Scientist: Let's start with the starting design and how it sits. The target is an anti-sigma factor antagonist from Cyanophyceae, and the binder is a 67-residue minibinder.
Target sequence: MFKVFQPNQFVTEVNAFEIREWVQDSISKGANHLLIDFQDVTFINSSGLGALAIALKMVRDAGCRLAICSLSAQARMTLEIAGMDRAFEIYACSDEFKRNTLEVQAQGV
Starting binder: MSSVEDLILDLIVDLFENPDDPERAERNFRRTVARIRSRGPDSDRAIERLERFFRQFMEELRRRREQ

Folding the sequences together gives this model.
Amino acid sequence: MFKVFQPNQFVTEVNAFEIREWVQDSISKGANHLLIDFQDVTFINSSGLGALAIALKMVRDAGCRLAICSLSAQARMTLEIAGMDRAFEIYACSDEFKRNTLEVQAQGV
Amino acid sequence: MSSVEDLILDLIVDLFENPDDPERAERNFRRTVARIRSRGPDSDRAIERLERFFRQFMEELRRRREQ
């Protein structure tokens, strides 16, 4: 089972709590695969990177998988400058993530 | 034994969980750099990127405290 969160316009300190709440709620509902879809995100700052880092740690500690997708050039560059681009599983779009996730589940049986 | 990416992630998480302790931030940054440097010949690029991020992060934290 997977869950998708789509932040609005930016990922900063303003919505960091919402991201963490979504992660916790998704795990509590039995999600194994979590996706943050940056399709509508035009800006991310260092506080937003911190929120994503904390979310990734929470997901890993729970034994779940977190991916991100649809990064703008600004969001991708911000991750790369921090050296975090290789820490995340990154997809071009949500359909790519969902297809990969369904294929892994079907094959891993 | 953590990958370079895991070392960076751990540092960033600690920075955001302990924003009011710049001495801790500096110690953890230096420790992380040392651990990355020990991991292989390509470490210099990762260290350069991390140092830029860390200095930008510390500046951003200082500005927020002055508000």
Which parts of the binder meet the target?

Colleague: Mostly two helices, the first and the third. On helix 1, the binder's E5 lies against the target's R86 and A87, D6 forms a salt bridge with R60, and I8 touches G83. Further along, L9 meets A53 and L56, I12 meets M84, V13 covers A53, I54 and K57, F16 rests on S46, S47 and G50, and E17 touches I54. On helix 3, F53 sits on L49 and A82, while E60 and R64 hydrogen-bond to S46 and S47. All of this, structures and verdicts alike, comes from computed prediction; nobody has measured binding here.

Scientist: The first variant is E5Y/I8V/E60W/R64Q. Two swaps are on helix 1, where E5 touches the target's R86 and A87 and I8 touches G83. The other two replace the helix 3 residues that hydrogen-bond to S46 and S47. How does it fare?

Colleague: It is inferior by the score, so the starting design remains the working design. The model finds no clear placement for this variant, which leaves no new contacts to compare. One possible reason is that W60 and Q64 both give up charged side chains that were hydrogen-bonding to the target's serines, but four swaps at once can't be told apart.

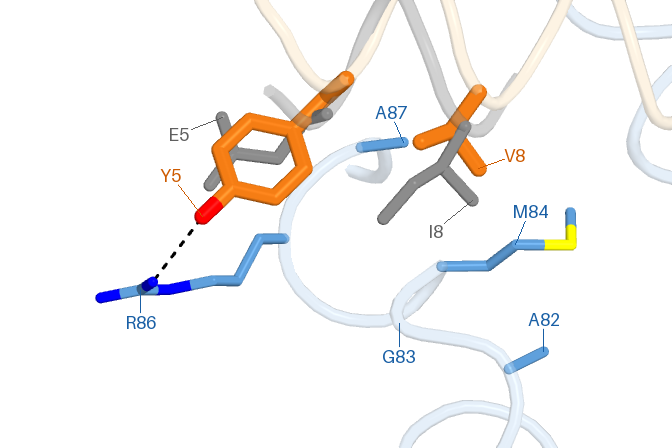
Close-up of E5Y and I8V with the target's A82, G83, M84, R86 and A87; the old side chains are gray, the new ones orange and the target's residues blue. In every panel, a dashed line is a polar contact in that particular model; the text follows the consensus of the predictions, so the two can differ.

Scientist: Now a single swap, F16L, near the end of helix 1. The phenylalanine lies on the target's S46, S47 and G50. What does leucine do there?

Colleague: The variant is predicted to bind more weakly, and F16 stays. Again there is no reliable pose, so the contacts can't explain the result. Leucine is still greasy but lacks the flat aromatic ring, and losing that ring's surface may be part of the cost.

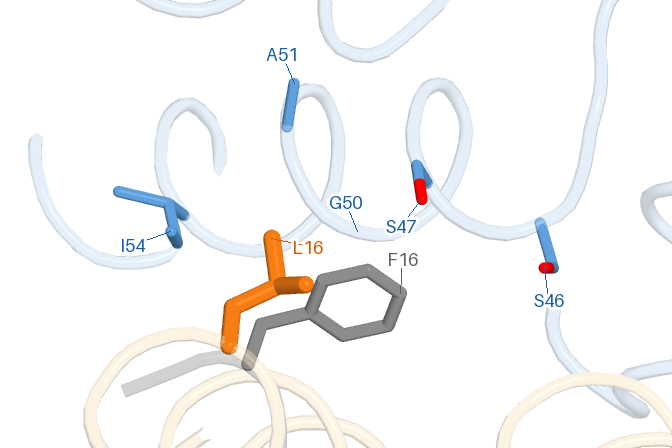
Close-up of F16L with the target's S46, S47, G50, A51 and I54.

Scientist: Next, E5T/D6E/I12M/F53Y. E5 touches R86 and A87, D6 has its salt bridge with R60, I12 touches M84, and F53 on helix 3 covers L49 and A82. What happens with all four?

Colleague: The variant is predicted to stabilize the complex by a large margin, and it becomes the working design. T5 keeps only the A87 contact, and E6 retains the salt bridge with R60. M12 reaches A53 as well as M84. Y53 still covers L49 and A82, and now also touches S46 and hydrogen-bonds to its backbone. Nearby, I8 shifts to M84, and F16 trades S46 for the target's A16 and I54. A plausible contribution is tyrosine's hydroxyl, which lets an aromatic residue also satisfy a polar neighbor, though the gain belongs to the four swaps together.

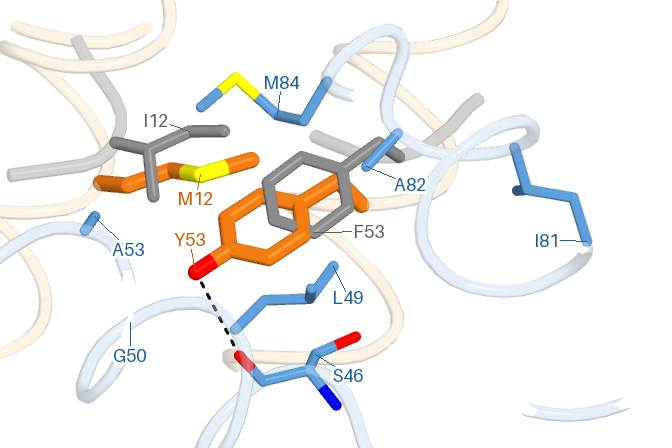
Close-up of F53Y and I12M with the target's S46, L49, G50, A53, I81, A82 and M84.

Scientist: Back to position 16, with F16A alone. In the working design the phenylalanine touches the target's A16, G50, A51 and I54. Can alanine replace all that?

Colleague: By the model, this variant is more likely to bind, and A16 is carried forward. The binder's new alanine touches only G50 and I54, so the gain comes with fewer contacts. My inference is that a small side chain suits the close approach to glycine. F16L doesn't contradict that, since leucine is also bulky, but it was tried in the original background, so the two aren't a clean comparison.

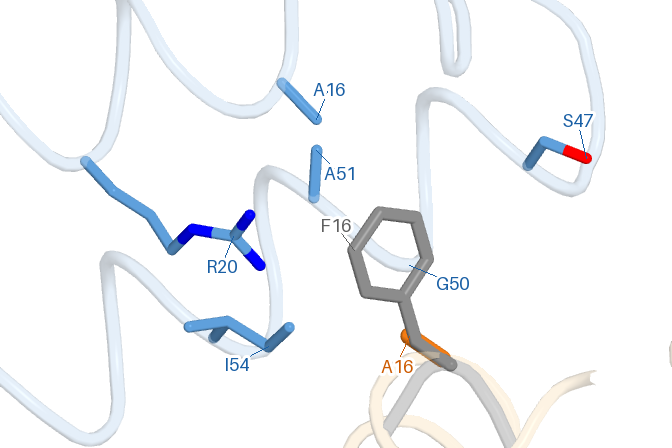
Close-up of F16A with the target's A16, R20, S47, G50, A51 and I54.

Scientist: Then E6Q/D10N/E60Y/R64Y. E6 holds the salt bridge with R60, and D10 has no steady contact. On helix 3, E60 touches N45 and S46 and hydrogen-bonds to S47 and to the backbone of S46 and S47, while R64 lies against E13. What is the verdict?

Colleague: These swaps are predicted to be strongly damaging together, and the working design is unchanged. No dependable pose comes out, so the new side chains can't be read. Glutamine has no charge to offer R60, and tyrosine has none at position 60, so lost charge is a reasonable suspect. The variant doesn't say which swap matters most.

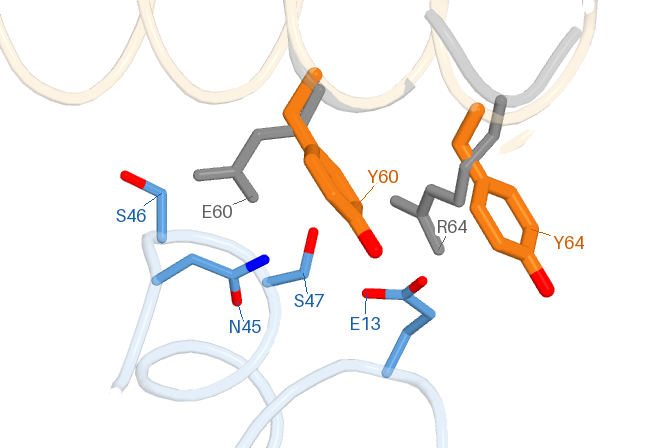
Close-up of E60Y and R64Y, with the variant laid onto the earlier design's pose, beside the target's E13, N45, S46 and S47.

Scientist: What about I8V/M12D/V13A/E60D? The first three are on helix 1: I8 touches M84, M12 sits among L49, A53 and M84, and V13 covers A53, I54 and K57. E60 keeps its hydrogen bonds around S46 and S47.

Colleague: The complex is predicted to be much less stable, so none of the four is kept. The pose is unclear here too. The likeliest single problem is M12D, which places a negative charge among nonpolar side chains. The others trim size, and E60D keeps the charge on a shorter side chain, but their separate effects are hidden.

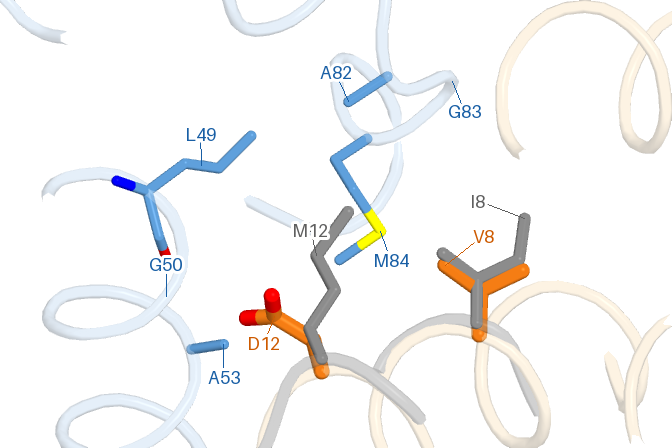
Close-up of M12D and I8V, with the variant laid onto the earlier design's pose, beside the target's L49, G50, A53, A82, G83 and M84.

Scientist: Now L9F/R52W/R64N. L9 on helix 1 packs against A53, L56 and M84. On helix 3, R52 lies on I81 and R64 on E13. Do larger aromatic residues at 9 and 52 change the picture?

Colleague: With all three swaps, the variant is inferior by the score, and the working design stands. Yet the new residues do make contact: F9 adds K57 to the leucine's neighbors, W52 adds A82 to I81, and N64 hydrogen-bonds to E13. Elsewhere, Y53 loses A82 and Q56 loses a hydrogen bond to S46. Perhaps the added bulk disturbs those neighbors, but the contacts explain the result only in part.

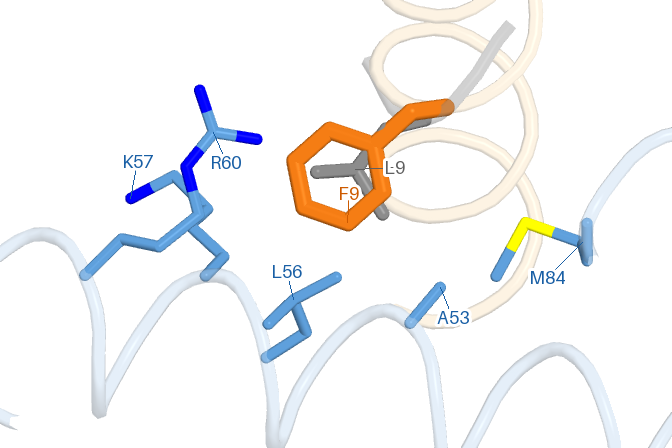
Close-up of L9F with the target's A53, L56, K57, R60 and M84.

Scientist: Next is M12L/Y53F/E60M. M12 sits among L49, A53 and M84. Y53 touches S46, L49 and A82 and hydrogen-bonds to the backbone of S46, and E60 has its own hydrogen bonds at S46 and S47.

Colleague: It is far less likely to bind, by the model, and all three original residues remain. There is no trustworthy pose for the variant. Both helix 3 swaps remove polar groups that were hydrogen-bonding to the target, which may be why it suffers. M12L keeps a nonpolar side chain, but its own effect can't be separated.

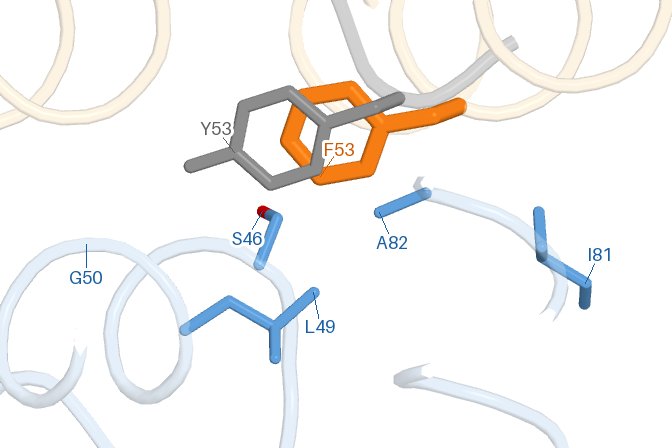
Close-up of Y53F with the target's S46, L49, G50, I81 and A82.

Scientist: Let's take E60L by itself, then. The glutamate touches N45 and S46 and hydrogen-bonds to S47 and to the backbone of S46 and S47. What does leucine leave?

Colleague: Only a contact with S46. This lone swap is predicted to be severely damaging, so E60 stays. Here the effect does belong to one position. Leucine can't form hydrogen bonds through its side chain, so the likely cost is polar target groups left without a partner.

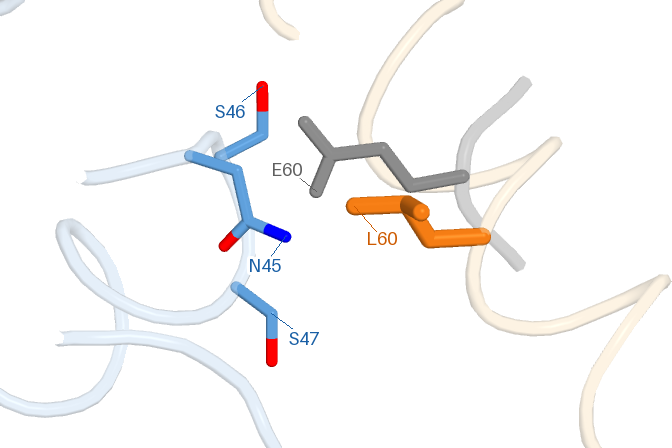
Close-up of E60L with the target's N45, S46 and S47.

Scientist: How about T5S/F57Y? T5 on helix 1 touches the target's A87, and F57 on helix 3 lies over S46 and S47. Both swaps look mild.

Colleague: Mild as they look, the pair is predicted to bind more weakly, and the working design keeps T5 and F57. S5 makes only marginal contact with R86, while Y57 still lies over the same two serines. The salt bridge between the binder's E6 and R60 also disappears. Serine lacks threonine's methyl group, so weaker nonpolar contact at A87 is one possible reason, but the two swaps aren't separated.

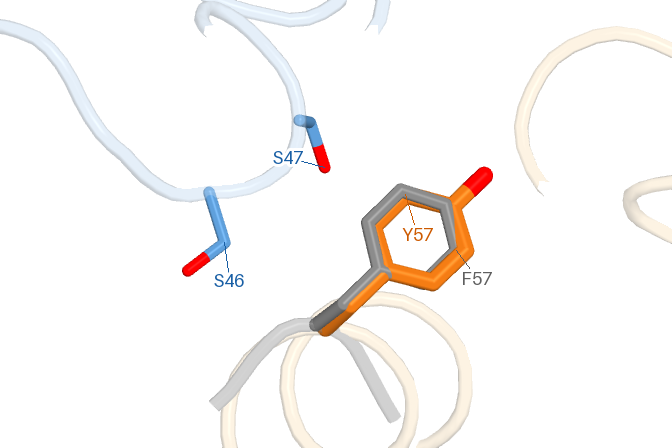
Close-up of F57Y with the target's S46 and S47.

Scientist: S3P/E51R is different, because neither S3, near the start of the binder, nor E51, on helix 3, has a steady contact with the target. Can swaps there matter?

Colleague: Together they are predicted to be advantageous, and both enter the working design. P3 and R51 still don't touch the target. What changes is M1, which now lies against R60 and A87. Proline is a rigid residue and might influence how the chain's start is held, but the contacts don't show which swap is responsible.

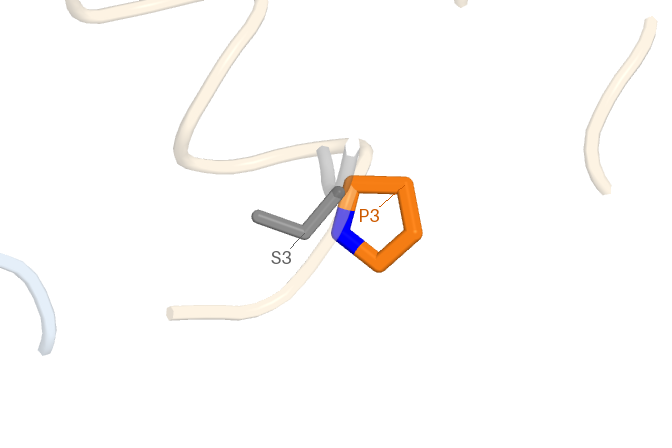
Close-up of S3P, with no target residue close enough to be drawn.

Scientist: Now M1D/L9F/R49I/E60Y. M1 has those contacts with R60 and A87, L9 touches A53 and L56, and R49 on helix 3 lies on I81. E60 keeps its hydrogen bonds at S46 and S47, though it also sits close to the target's E13, a like charge.

Colleague: Despite that like charge, exchanging E60 along with the other three is predicted to destabilize the complex badly. The working design is unchanged, and the variant has no clear pose. Tyrosine doesn't carry glutamate's charge, and the loss fits what E60L shows alone. How much M1D, L9F and R49I add is unknown.

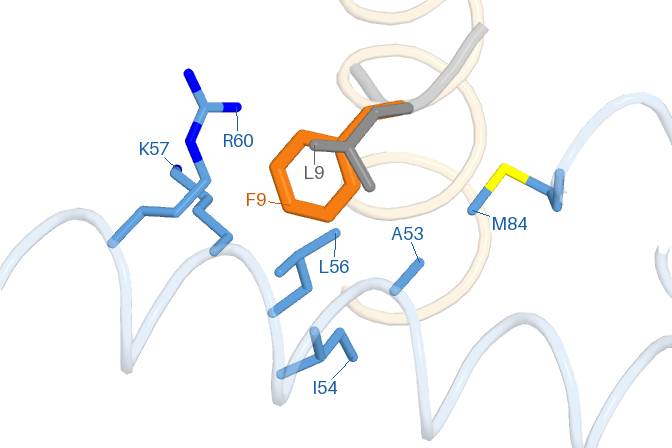
Close-up of L9F, with the variant laid onto the earlier design's pose, beside the target's A53, I54, L56, K57, R60 and M84.

Scientist: Then M12E/Y53R/Q56L/R64I. M12 touches M84, Y53 has its contacts with S46, L49 and A82 plus the backbone hydrogen bond, Q56 hydrogen-bonds to S46, and R64 lies on E13.

Colleague: This one is inferior by the score, and by a wide margin, so nothing is carried over. E12 still touches M84. R53 hydrogen-bonds to S46 and touches A82 but loses L49, and neither L56 nor I64 has a steady contact. R49 and F57 lose their contacts as well. Charged side chains at 12 and 53 probably suit nonpolar neighbors poorly, though four swaps share the blame.

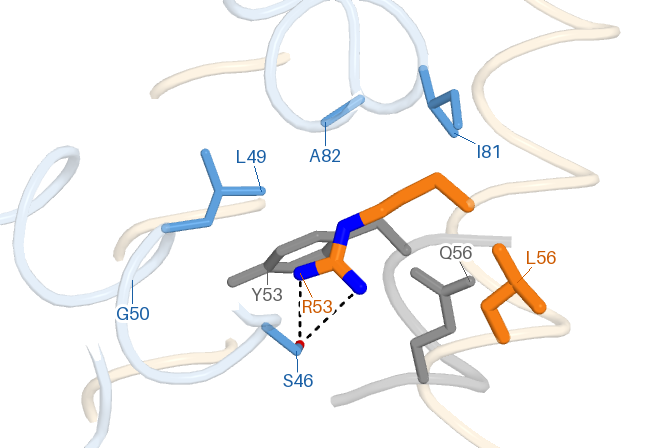
Close-up of Y53R and Q56L with the target's S46, L49, G50, I81 and A82.

Scientist: Staying on helix 3, consider R49G/R52I/Q56R. R49 and R52 both lie on I81, and Q56 hydrogen-bonds to S46. What follows from replacing all three?

Colleague: The variant is predicted to bind more tightly, and it becomes the working design. I52 keeps the contact with I81. G49 is only just within reach of I81 and A82, and R56 has slight contact with S46 and I81 in place of the hydrogen bond. Isoleucine against isoleucine is a good nonpolar match, which may help, but the improvement can't be assigned to R52I alone.

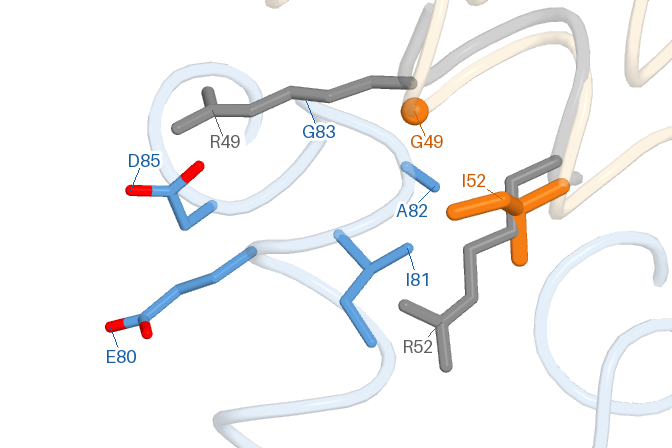
Close-up of R49G and R52I with the target's E80, I81, A82, G83 and D85.

Scientist: What about residues facing away? E26Q/R39E/E59A changes two positions on helix 2 and one on helix 3, none with a steady target contact.

Colleague: They are predicted to be tolerated, with essentially no change, and the working design is left as it is. The new residues don't touch the target either, which fits the flat result.

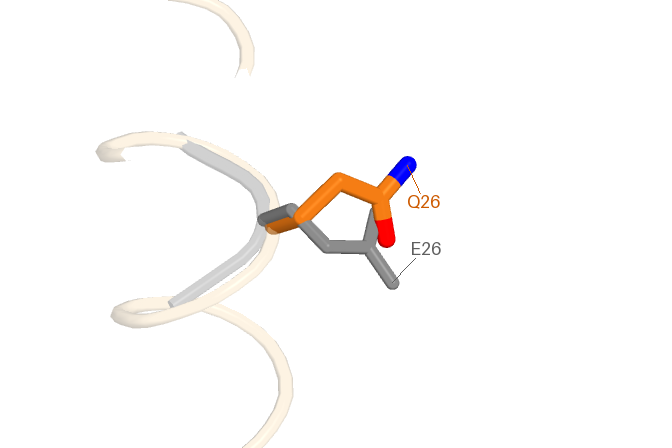
Close-up of E26Q, with no target residue close enough to be drawn.

Scientist: And V13Q alone? On helix 1, V13 covers the target's A53, I54 and K57.

Colleague: This swap is predicted to be damaging, so V13 stays. Q13 still touches I54 and K57 and hydrogen-bonds to K57, and the binder's D10 gains a salt bridge with K57. Against that, the A53 contact goes, and the binder's A16 loses G50. The likely reason is that a polar side chain is a poorer match for this largely nonpolar patch, and the new polar contacts don't make up for it.

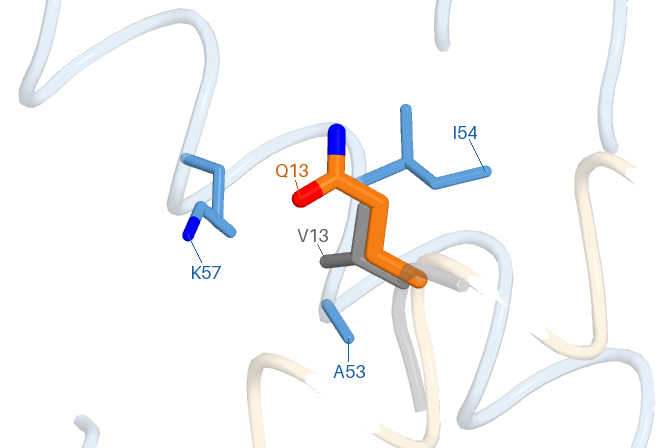
Close-up of V13Q with the target's A53, I54 and K57.

Scientist: So which design is the best overall?

Colleague: The one that took in R49G/R52I/Q56R, on top of the earlier accepted swaps. It is predicted to be far better than the start, with a confident modelled interface, though whether it really binds is unknown.
Final binder: MSPVTELILDLMVDLAENPDDPERAERNFRRTVARIRSRGPDSDRAIEGLRIYFRRFMEELRRRREQ

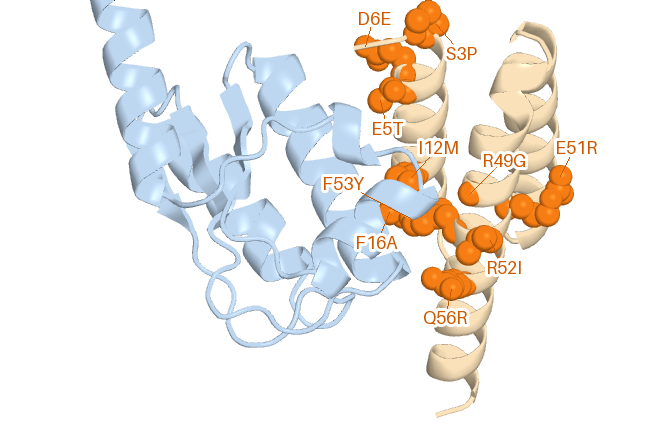
The whole final complex, with the target pale blue, the binder pale orange and the side chains that differ from the start shown as orange spheres.

Scientist: What does this target want from a binder, then?

Colleague: The predictions favor a nonpolar stripe on helix 1, with polar contacts at either end of the interface. I8, L9, M12 and V13 cover the surface formed by L49, A53, I54, L56 and M84. V13Q shows by itself that a polar residue costs something there, and acidic residues at 12 appear only in losing combinations. Position 16 favors alanine beside G50. At 6, an acid facing R60 is the sensible choice, though its neutral replacement was only tested in company.

Scientist: And helix 3?

Colleague: E60 is the clearest case. Leucine alone is heavily penalized, and every other replacement sits in a losing combination, so keep the glutamate for S46 and S47. At 53, the predictions favor tyrosine, which joins aromatic contact with a hydrogen bond; phenylalanine and arginine fare worse, but always alongside other swaps. A nonpolar residue at 52 suits I81, with the same caution. Avoid greasy replacements at 60 and charge within the nonpolar stripe, and don't count contacts as if each were a gain: F16A improves the prediction with fewer of them.